The target is a phage tail terminator-like protein from Bradyrhizobium.

Target sequence: MPSKAVSDAFEARLQTWPNLTACPLVEINEVSPVQKPPYLEIEWPAAVEDRMSTGKPAVFRERGGARFIITVATNAAGWKAQVIAWADELRDLFRAQAFGGVETDEVSPAVIDERNREGTKFHVPFAVAYRYDVLK

Starting nanobody, numbered sequentially along the chain: EVQLAESGGGLVEPGGSLRLSCAASGRISSILLMGWGRQAPGKQRELVATIFDSGRILYVDSVKGRFTISRDNAKNTVYLQMNSLKPEDTAVYYCNAYITDLSGRESESWGQGTQVTVSS

Predicted structure:
Amino acid sequence: MPSKAVSDAFEARLQTWPNLTACPLVEINEVSPVQKPPYLEIEWPAAVEDRMSTGKPAVFRERGGARFIITVATNAAGWKAQVIAWADELRDLFRAQAFGGVETDEVSPAVIDERNREGTKFHVPFAVAYRYDVLK
Amino acid sequence: EVQLAESGGGLVEPGGSLRLSCAASGRISSILLMGWGRQAPGKQRELVATIFDSGRILYVDSVKGRFTISRDNAKNTVYLQMNSLKPEDTAVYYCNAYITDLSGRESESWGQGTQVTVSS
């Protein structure tokens, strides 16, 4: 689990994406199973904290990843071009950024793979590595 | 091996100013952070100001608005401008760095310290 400050910062920055109304963020674990595409999810696969200094207070660095998953309907005209465009926009929004005390660098390529088809849905994941430093 | 060389400490009156500097040298691949800690008699050492490789800066609340940290990346040097000094700022000030050496190992280093005394 990331710290609340990190997840809050990511969500706040995401609110600046102009297509969030068309592709809304869905809450994991609280969502009705009938959410219709398109939608966006964020997963938090891992986070670690490292002590970067001695003393009290000291510097602690949280490092982790945010995994974005765009889900689109494959029966919509132009769906592939749309999901590629949205992935590029989101990756630009989070590449090499500083927001809410969070710092990001490289963003993984979006994965377009036939194995990501699930019936009439198609899932496009990419990952953003982050760090978050605090004095505690 | 990494060496940190501090300078700029001294005796000043309350309300006065001092500027500390610290240069890092040795087998350094990258510097992830540099900063300053201080230790007053009978107390634990505390970090007071840190500047990260990204340029982000953190201060402890007790020095915000009075101390300013800055960096010369070309010289691997960090500075601490201390204004509006108070008697409670009296301490040994230590330069601090967290670095990646040429072998790829990350470690923390501290300097030898420089005394700052604020008194009438």

Every structure and binding outcome here is a computational prediction rather than a measurement.

## Design 1: position 58

The first mutation is L to I at position 58, in the binder's CDR2 loop. All told, this variant is predicted to bind more weakly than the starting nanobody. Isoleucine keeps leucine's size and hydrophobicity but branches closer to the backbone. Neither nanobody is placed reliably on the target, so no contact can be blamed. The starting sequence remains the running best.

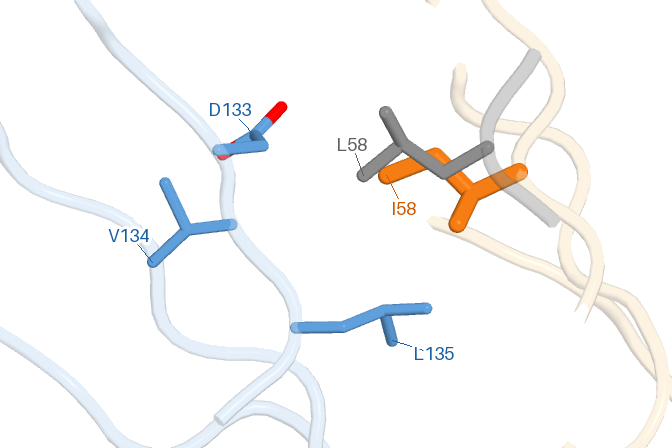
L to I at binder position 58 is shown with target D133, V134 and L135, with the old side chain gray, the new one orange and the target residues blue. Dashes in these pictures mark polar contacts in a single prediction; some don't hold up in repeat predictions, and the text doesn't count them.

## Design 2: position 56

Binding after R to N at position 56, also in CDR2, is predicted to be weaker. A long, positively charged side chain gives way to a short, neutral amide. Lost reach or charge could matter, but the binding geometry is uncertain both before and after. R56 is retained.

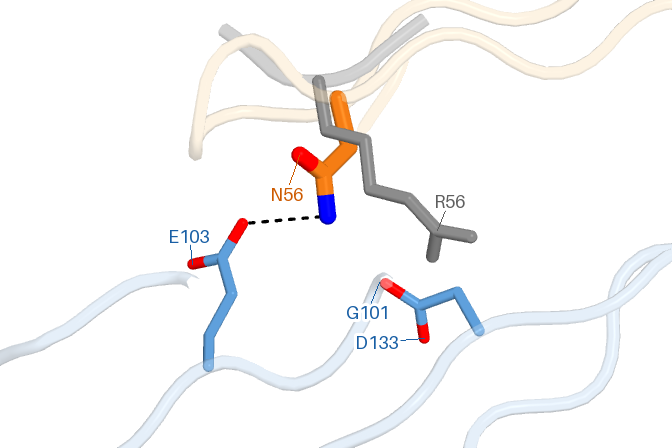
R to N at binder position 56 is shown with target G101, E103 and D133.

## Design 3: positions 33, 56 and 98

This design combines L to T at position 33 in CDR1, R to Y at position 56 in CDR2, and Y to F at position 98 in CDR3. The result is a variant expected to bind worse. Position 33 becomes more polar, 56 trades its charge for a ring, and 98 loses a hydroxyl. No dependable complex emerges to explain the decline, and all three mutations are dropped.

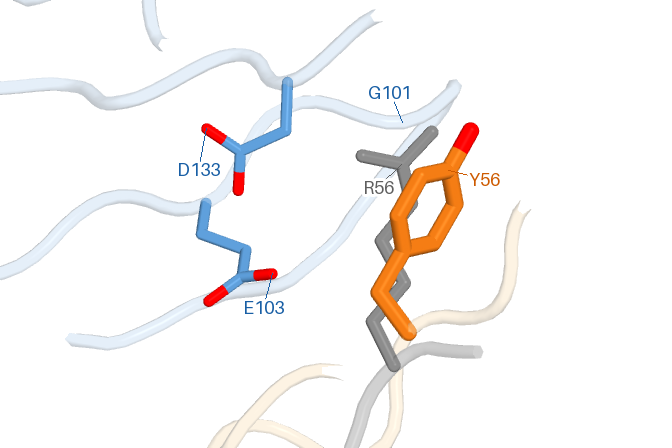
R to Y at binder position 56 appears with target G101, E103 and D133.

## Design 4: positions 52, 59 and 106

F to Y at position 52 and Y to W at position 59, both in CDR2, accompany E to M at position 106 in CDR3. The computed verdict is detrimental. Two aromatic side chains grow and an acidic one turns hydrophobic, but their effects cannot be separated, and the binder's placement stays unresolved. None is carried forward.

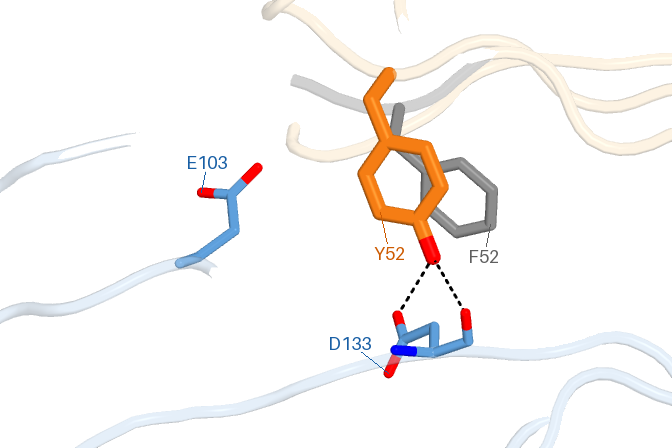
F to Y at binder position 52 is shown with target E103 and D133, with the old binder laid onto the new pose.

## Design 5: position 52

For F to Y at position 52 alone, the predicted strength of binding shrinks. The only addition is a hydroxyl at the tip of the ring, so a longer, more polar aromatic appears unhelpful here, although there are no trustworthy contacts to show why. The running best is unchanged.

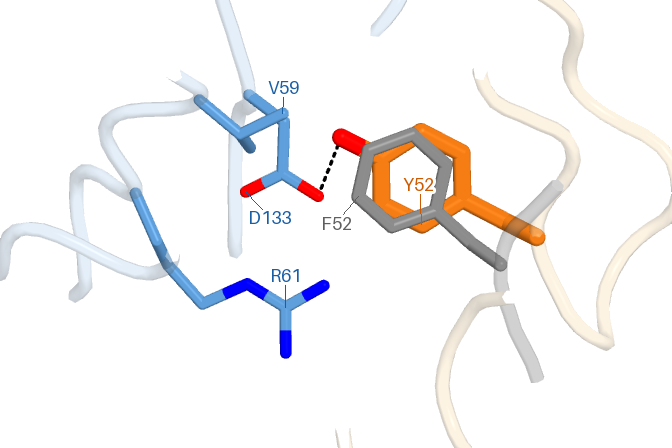
F to Y at binder position 52 appears with target V59, R61 and D133.

## Design 6: positions 53, 54 and 98

CDR2 receives D to T at position 53 and S to G at position 54, while CDR3 receives Y to D at position 98. Taken together, these give a variant modelled to bind more weakly. CDR2 loses a negative charge and gains backbone freedom, and CDR3 swaps a ring for an acid. With the orientation on the target still in doubt, the cause is unknown. The set is discarded.

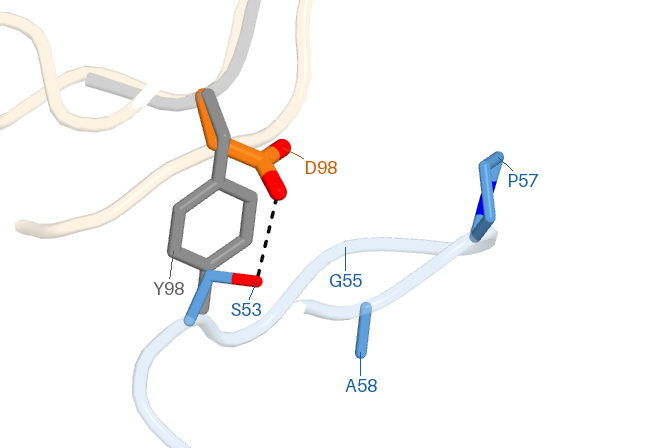
Y to D at binder position 98 is shown with target S53, G55, P57 and A58, with the old binder superimposed on the new pose.

## Design 7: positions 52, 53 and 58

After F to M at position 52, D to Q at position 53 and L to I at position 58, all in CDR2, predicted binding is weaker. Methionine is more flexible than phenylalanine, and glutamine is longer than aspartate and uncharged. Again there is no reliable interface to inspect. Since I58 is unfavorable by itself in design 1, this result says little about M52 or Q53 individually. The starting sequence stands.

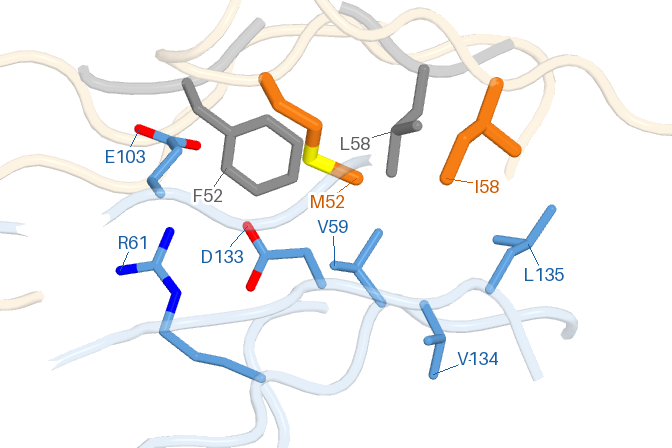
L to I at binder position 58 and F to M at position 52 are shown with target V59, R61, E103, D133, V134 and L135.

## Design 8: positions 50, 56 and 58

The mutations are T to I at position 50, R to K at position 56 and L to V at position 58, all in CDR2. In short, the variant is predicted to bind worse. Isoleucine removes a hydroxyl, lysine keeps the positive charge with fewer hydrogen-bond donors, and valine shortens a hydrophobic side chain. The modelled complex is too uncertain to show which matters, and none is kept.

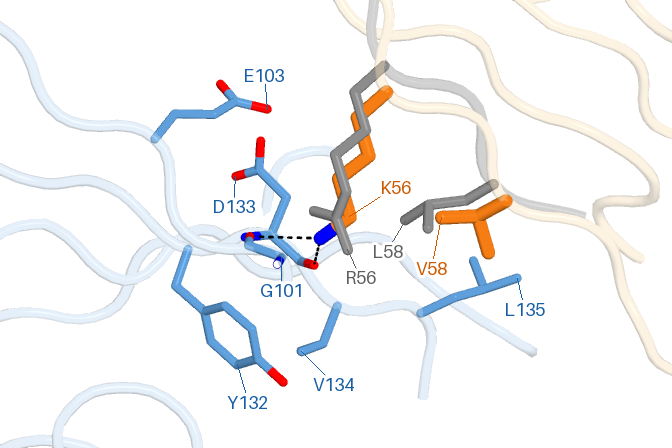
R to K at binder position 56 and L to V at position 58 appear with target G101, E103, Y132, D133, V134 and L135.

## Design 9: positions 32, 58 and 98

This design makes L to I at position 32 in CDR1, L to F at position 58 in CDR2, and Y to K at position 98 in CDR3. The prediction judges the combination detrimental. Branching, bulk and charge change together, with no settled binding mode against which to interpret them. The running best stays as it is.

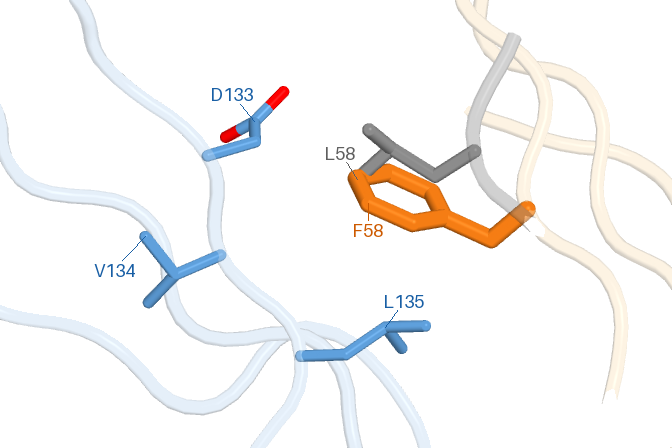
L to F at binder position 58 is shown with target D133, V134 and L135.

## Design 10: position 53

With D to N at position 53 in CDR2, the expected strength of binding falls. Asparagine has nearly the shape of aspartate without its charge, which suggests that the charge is useful. The inference is tentative, because neither version has a well-defined position on the target. D53 is retained.

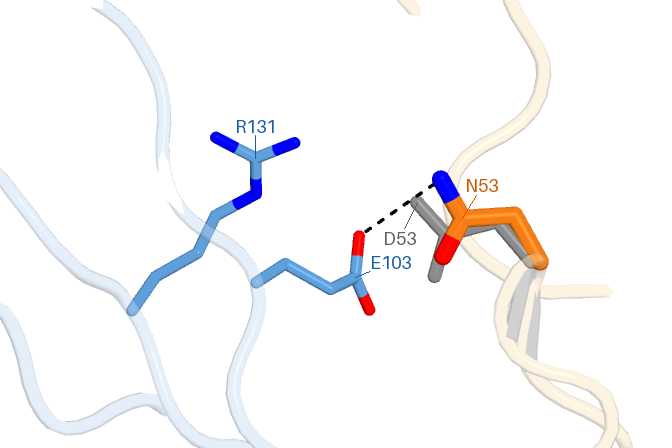
D to N at binder position 53 is shown with target E103 and R131, with the old binder overlaid on the new pose.

## Design 11: position 52

The mutation is F to L at position 52 in CDR2. Overall, this variant is predicted to bind far more strongly. Where the starting nanobody has no convincing placement, this one adopts a defined pose, with binder L52 resting against D133 in a target strand.

Leucine remains hydrophobic but is smaller than phenylalanine or tyrosine. A plausible reading is that a compact, branched side chain lets CDR2 settle against the strand where a rigid ring fits poorly. The longer methionine of design 7 brings no such gain, though its companion mutations cloud the comparison. The L52 variant becomes the running best.

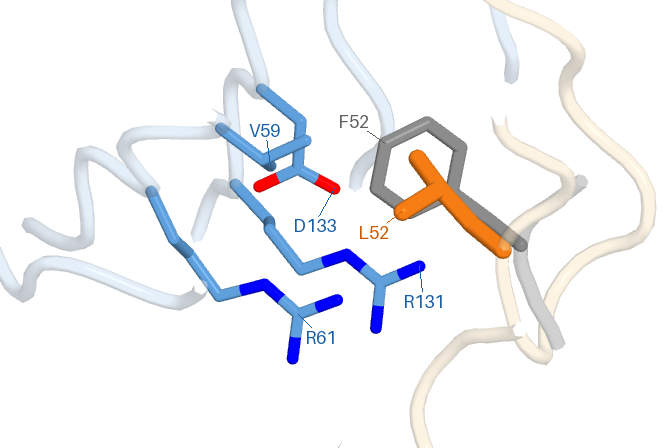
F to L at binder position 52 appears with target V59, R61, R131 and D133.

## Design 12: position 103

Binding after S to G at position 103 in CDR3 is computed to be about the same as for the running best. Neither residue makes a consistent contact with the target, which probably explains why removing the side chain matters so little. S103 stays.

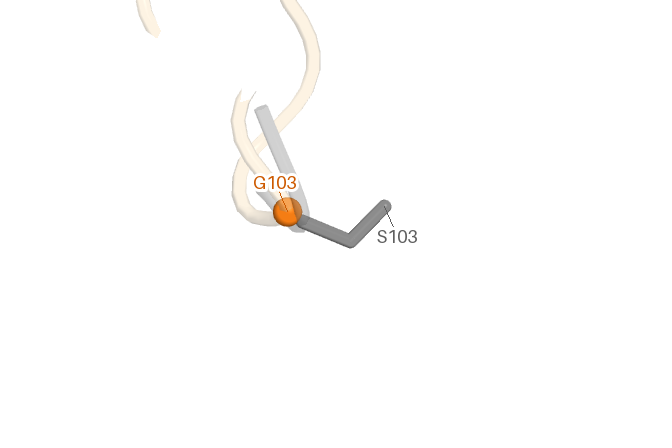
S to G at binder position 103 is shown, with no target residue close enough to be drawn.

## Design 13: position 58

L to I at position 58 returns, now alongside L52. The upshot is a variant predicted to bind worse. Binder L58 lies along target strand residues D133, V134 and L135, whereas I58 keeps only L135. Branching nearer the backbone seems to cover this strand less well.

The contacts also shift beyond CDR2. Binder L47 gains packing against target P57 but loses its backbone hydrogen bond to that residue and its contact with target L135, while binder Q44 leaves target K56. Binder E106 gains a salt bridge to target R63 but also approaches the like-charged target D50. Even a conservative mutation can thus rearrange other parts of an interface. L58 is kept.

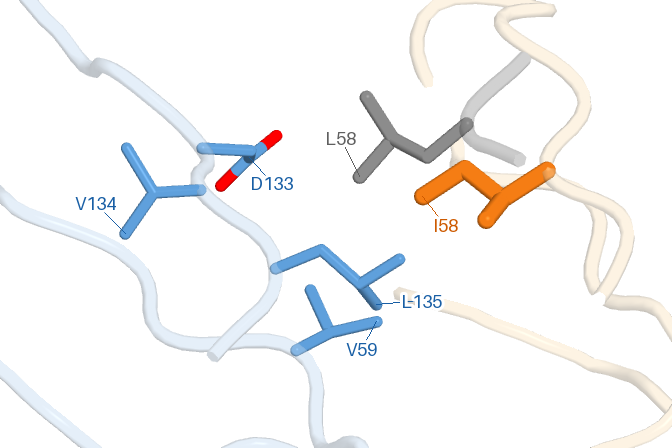
L to I at binder position 58 is shown with target V59, D133, V134 and L135.

## Design 14: position 108

For E to T at position 108 in CDR3, the computed verdict is severely detrimental. Binder E108 sits against target loop residues S53 and T54, hydrogen bonding to both the backbone and the side chain of T54. With T108, the whole binder loses its reliable placement. Threonine probably lacks the reach to replace glutamate, whose carboxylate is well suited to accepting hydrogen bonds from a loop. E108 is retained.

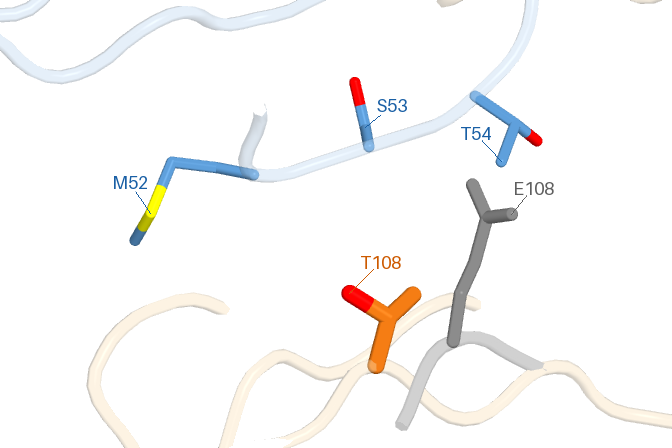
E to T at binder position 108 appears with target M52, S53 and T54.

## Design 15: positions 98, 100 and 105

Three CDR3 mutations arrive together: Y to R at position 98, T to I at position 100 and R to E at position 105. For this variant, the predicted strength of binding grows. Binder Y98 packs against target M52, and R98 preserves that packing while adding a hydrogen bond to the M52 backbone. Arginine can do both because it carries hydrogen-bond donors at the end of an aliphatic stem.

Positions 100 and 105 have no persistent target contact before or after. Elsewhere, binder L32 loses its packing with target M52, and binder D53 loses a salt bridge to target R61. The new hydrogen bond may help offset these losses, but no design isolates R98, so the gain belongs to the set. All three mutations join L52 in the running best.

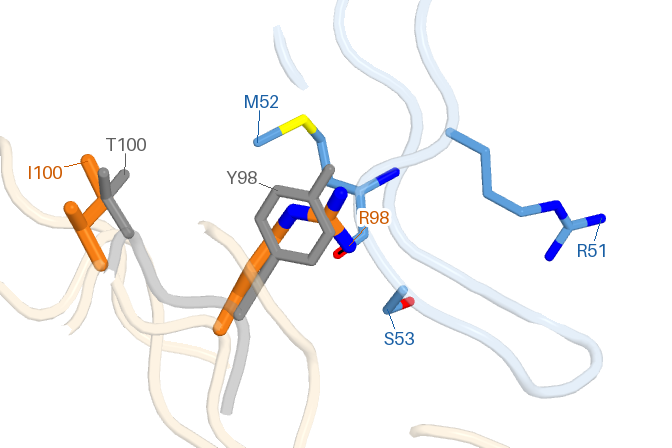
Y to R at binder position 98 and T to I at position 100 are shown with target R51, M52 and S53.

## Design 16: position 32

The mutation is L to E at position 32 in CDR1. All told, the variant is expected to bind more strongly. In the running best, L32 has no stable contact with the target, and E32 only grazes target M52 and R61. A negative charge near that arginine may be favorable, and glutamate suits solvent exposure better than leucine, but such light contacts do not establish the cause. E32 is carried forward.

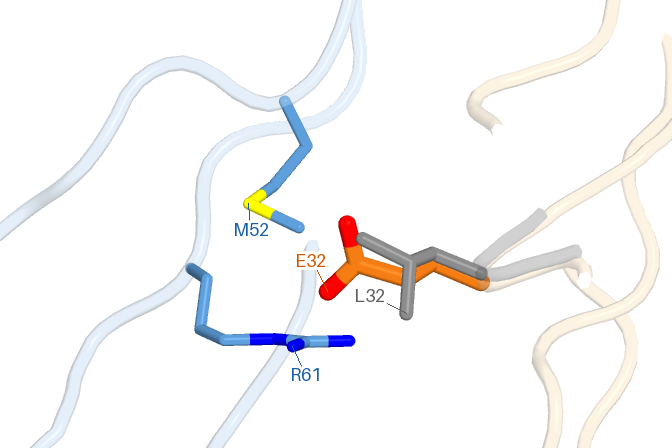
L to E at binder position 32 appears with target M52 and R61.

## The resulting nanobody

Design 16 is the best overall, differing from the start by E32, L52, R98, I100 and E105. It is predicted to bind far better than the starting nanobody, through a confidently modelled interface.

Final sequence: EVQLAESGGGLVEPGGSLRLSCAASGRISSIELMGWGRQAPGKQRELVATILDSGRILYVDSVKGRFTISRDNAKNTVYLQMNSLKPEDTAVYYCNARIIDLSGEESESWGQGTQVTVSS

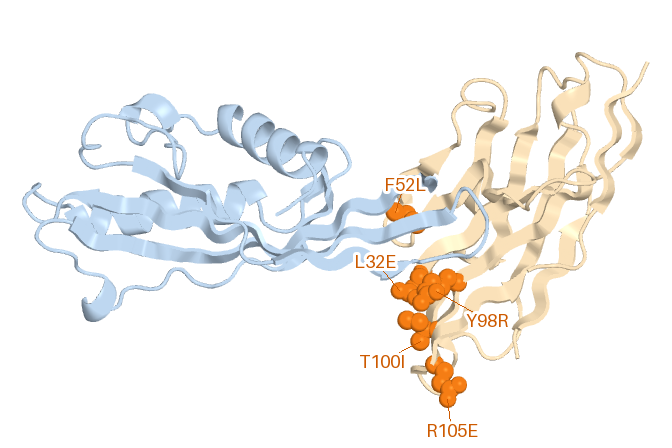
The whole final complex is shown with the target pale blue, the binder pale orange and the side chains that differ from the start as orange spheres.

## What the predictions favor

Against the target's strands, the predictions favor leucine at binder positions 52 and 58. L52 meets target D133, while L58 covers target V59, D133, V134 and L135. Polar CDR2 residues complete this patch. Binder D53 forms a salt bridge with target R131, binder S54 hydrogen bonds to target E103 and R131, and binder R56 hydrogen bonds to the target backbone at G101 and D133.

At the target loop from M52 to P57, long hydrogen-bonding side chains are favored, most clearly binder E108 at target T54. Binder R98 reaches the backbone of target M52, though its benefit is seen only together with I100 and E105. Binder L33 packs against target M52 and V59, and glutamate is preferred to leucine at neighboring position 32.

The framework also holds this loop, although no mutation tests it. Binder R45 and L47 pair backbone to backbone with target K56 and P57, respectively, and binder W110 hydrogen bonds to target T54. Binder Q44 and E46 add packing on the loop, while the hydrophobic L47 and V60 rest on target L135.

The predictions argue against phenylalanine or tyrosine at binder position 52, isoleucine at 58 and especially the short threonine at 108. More tentatively, because those comparisons lack a reliable pose, they also disfavor replacing the charged D53 or R56 with asparagine.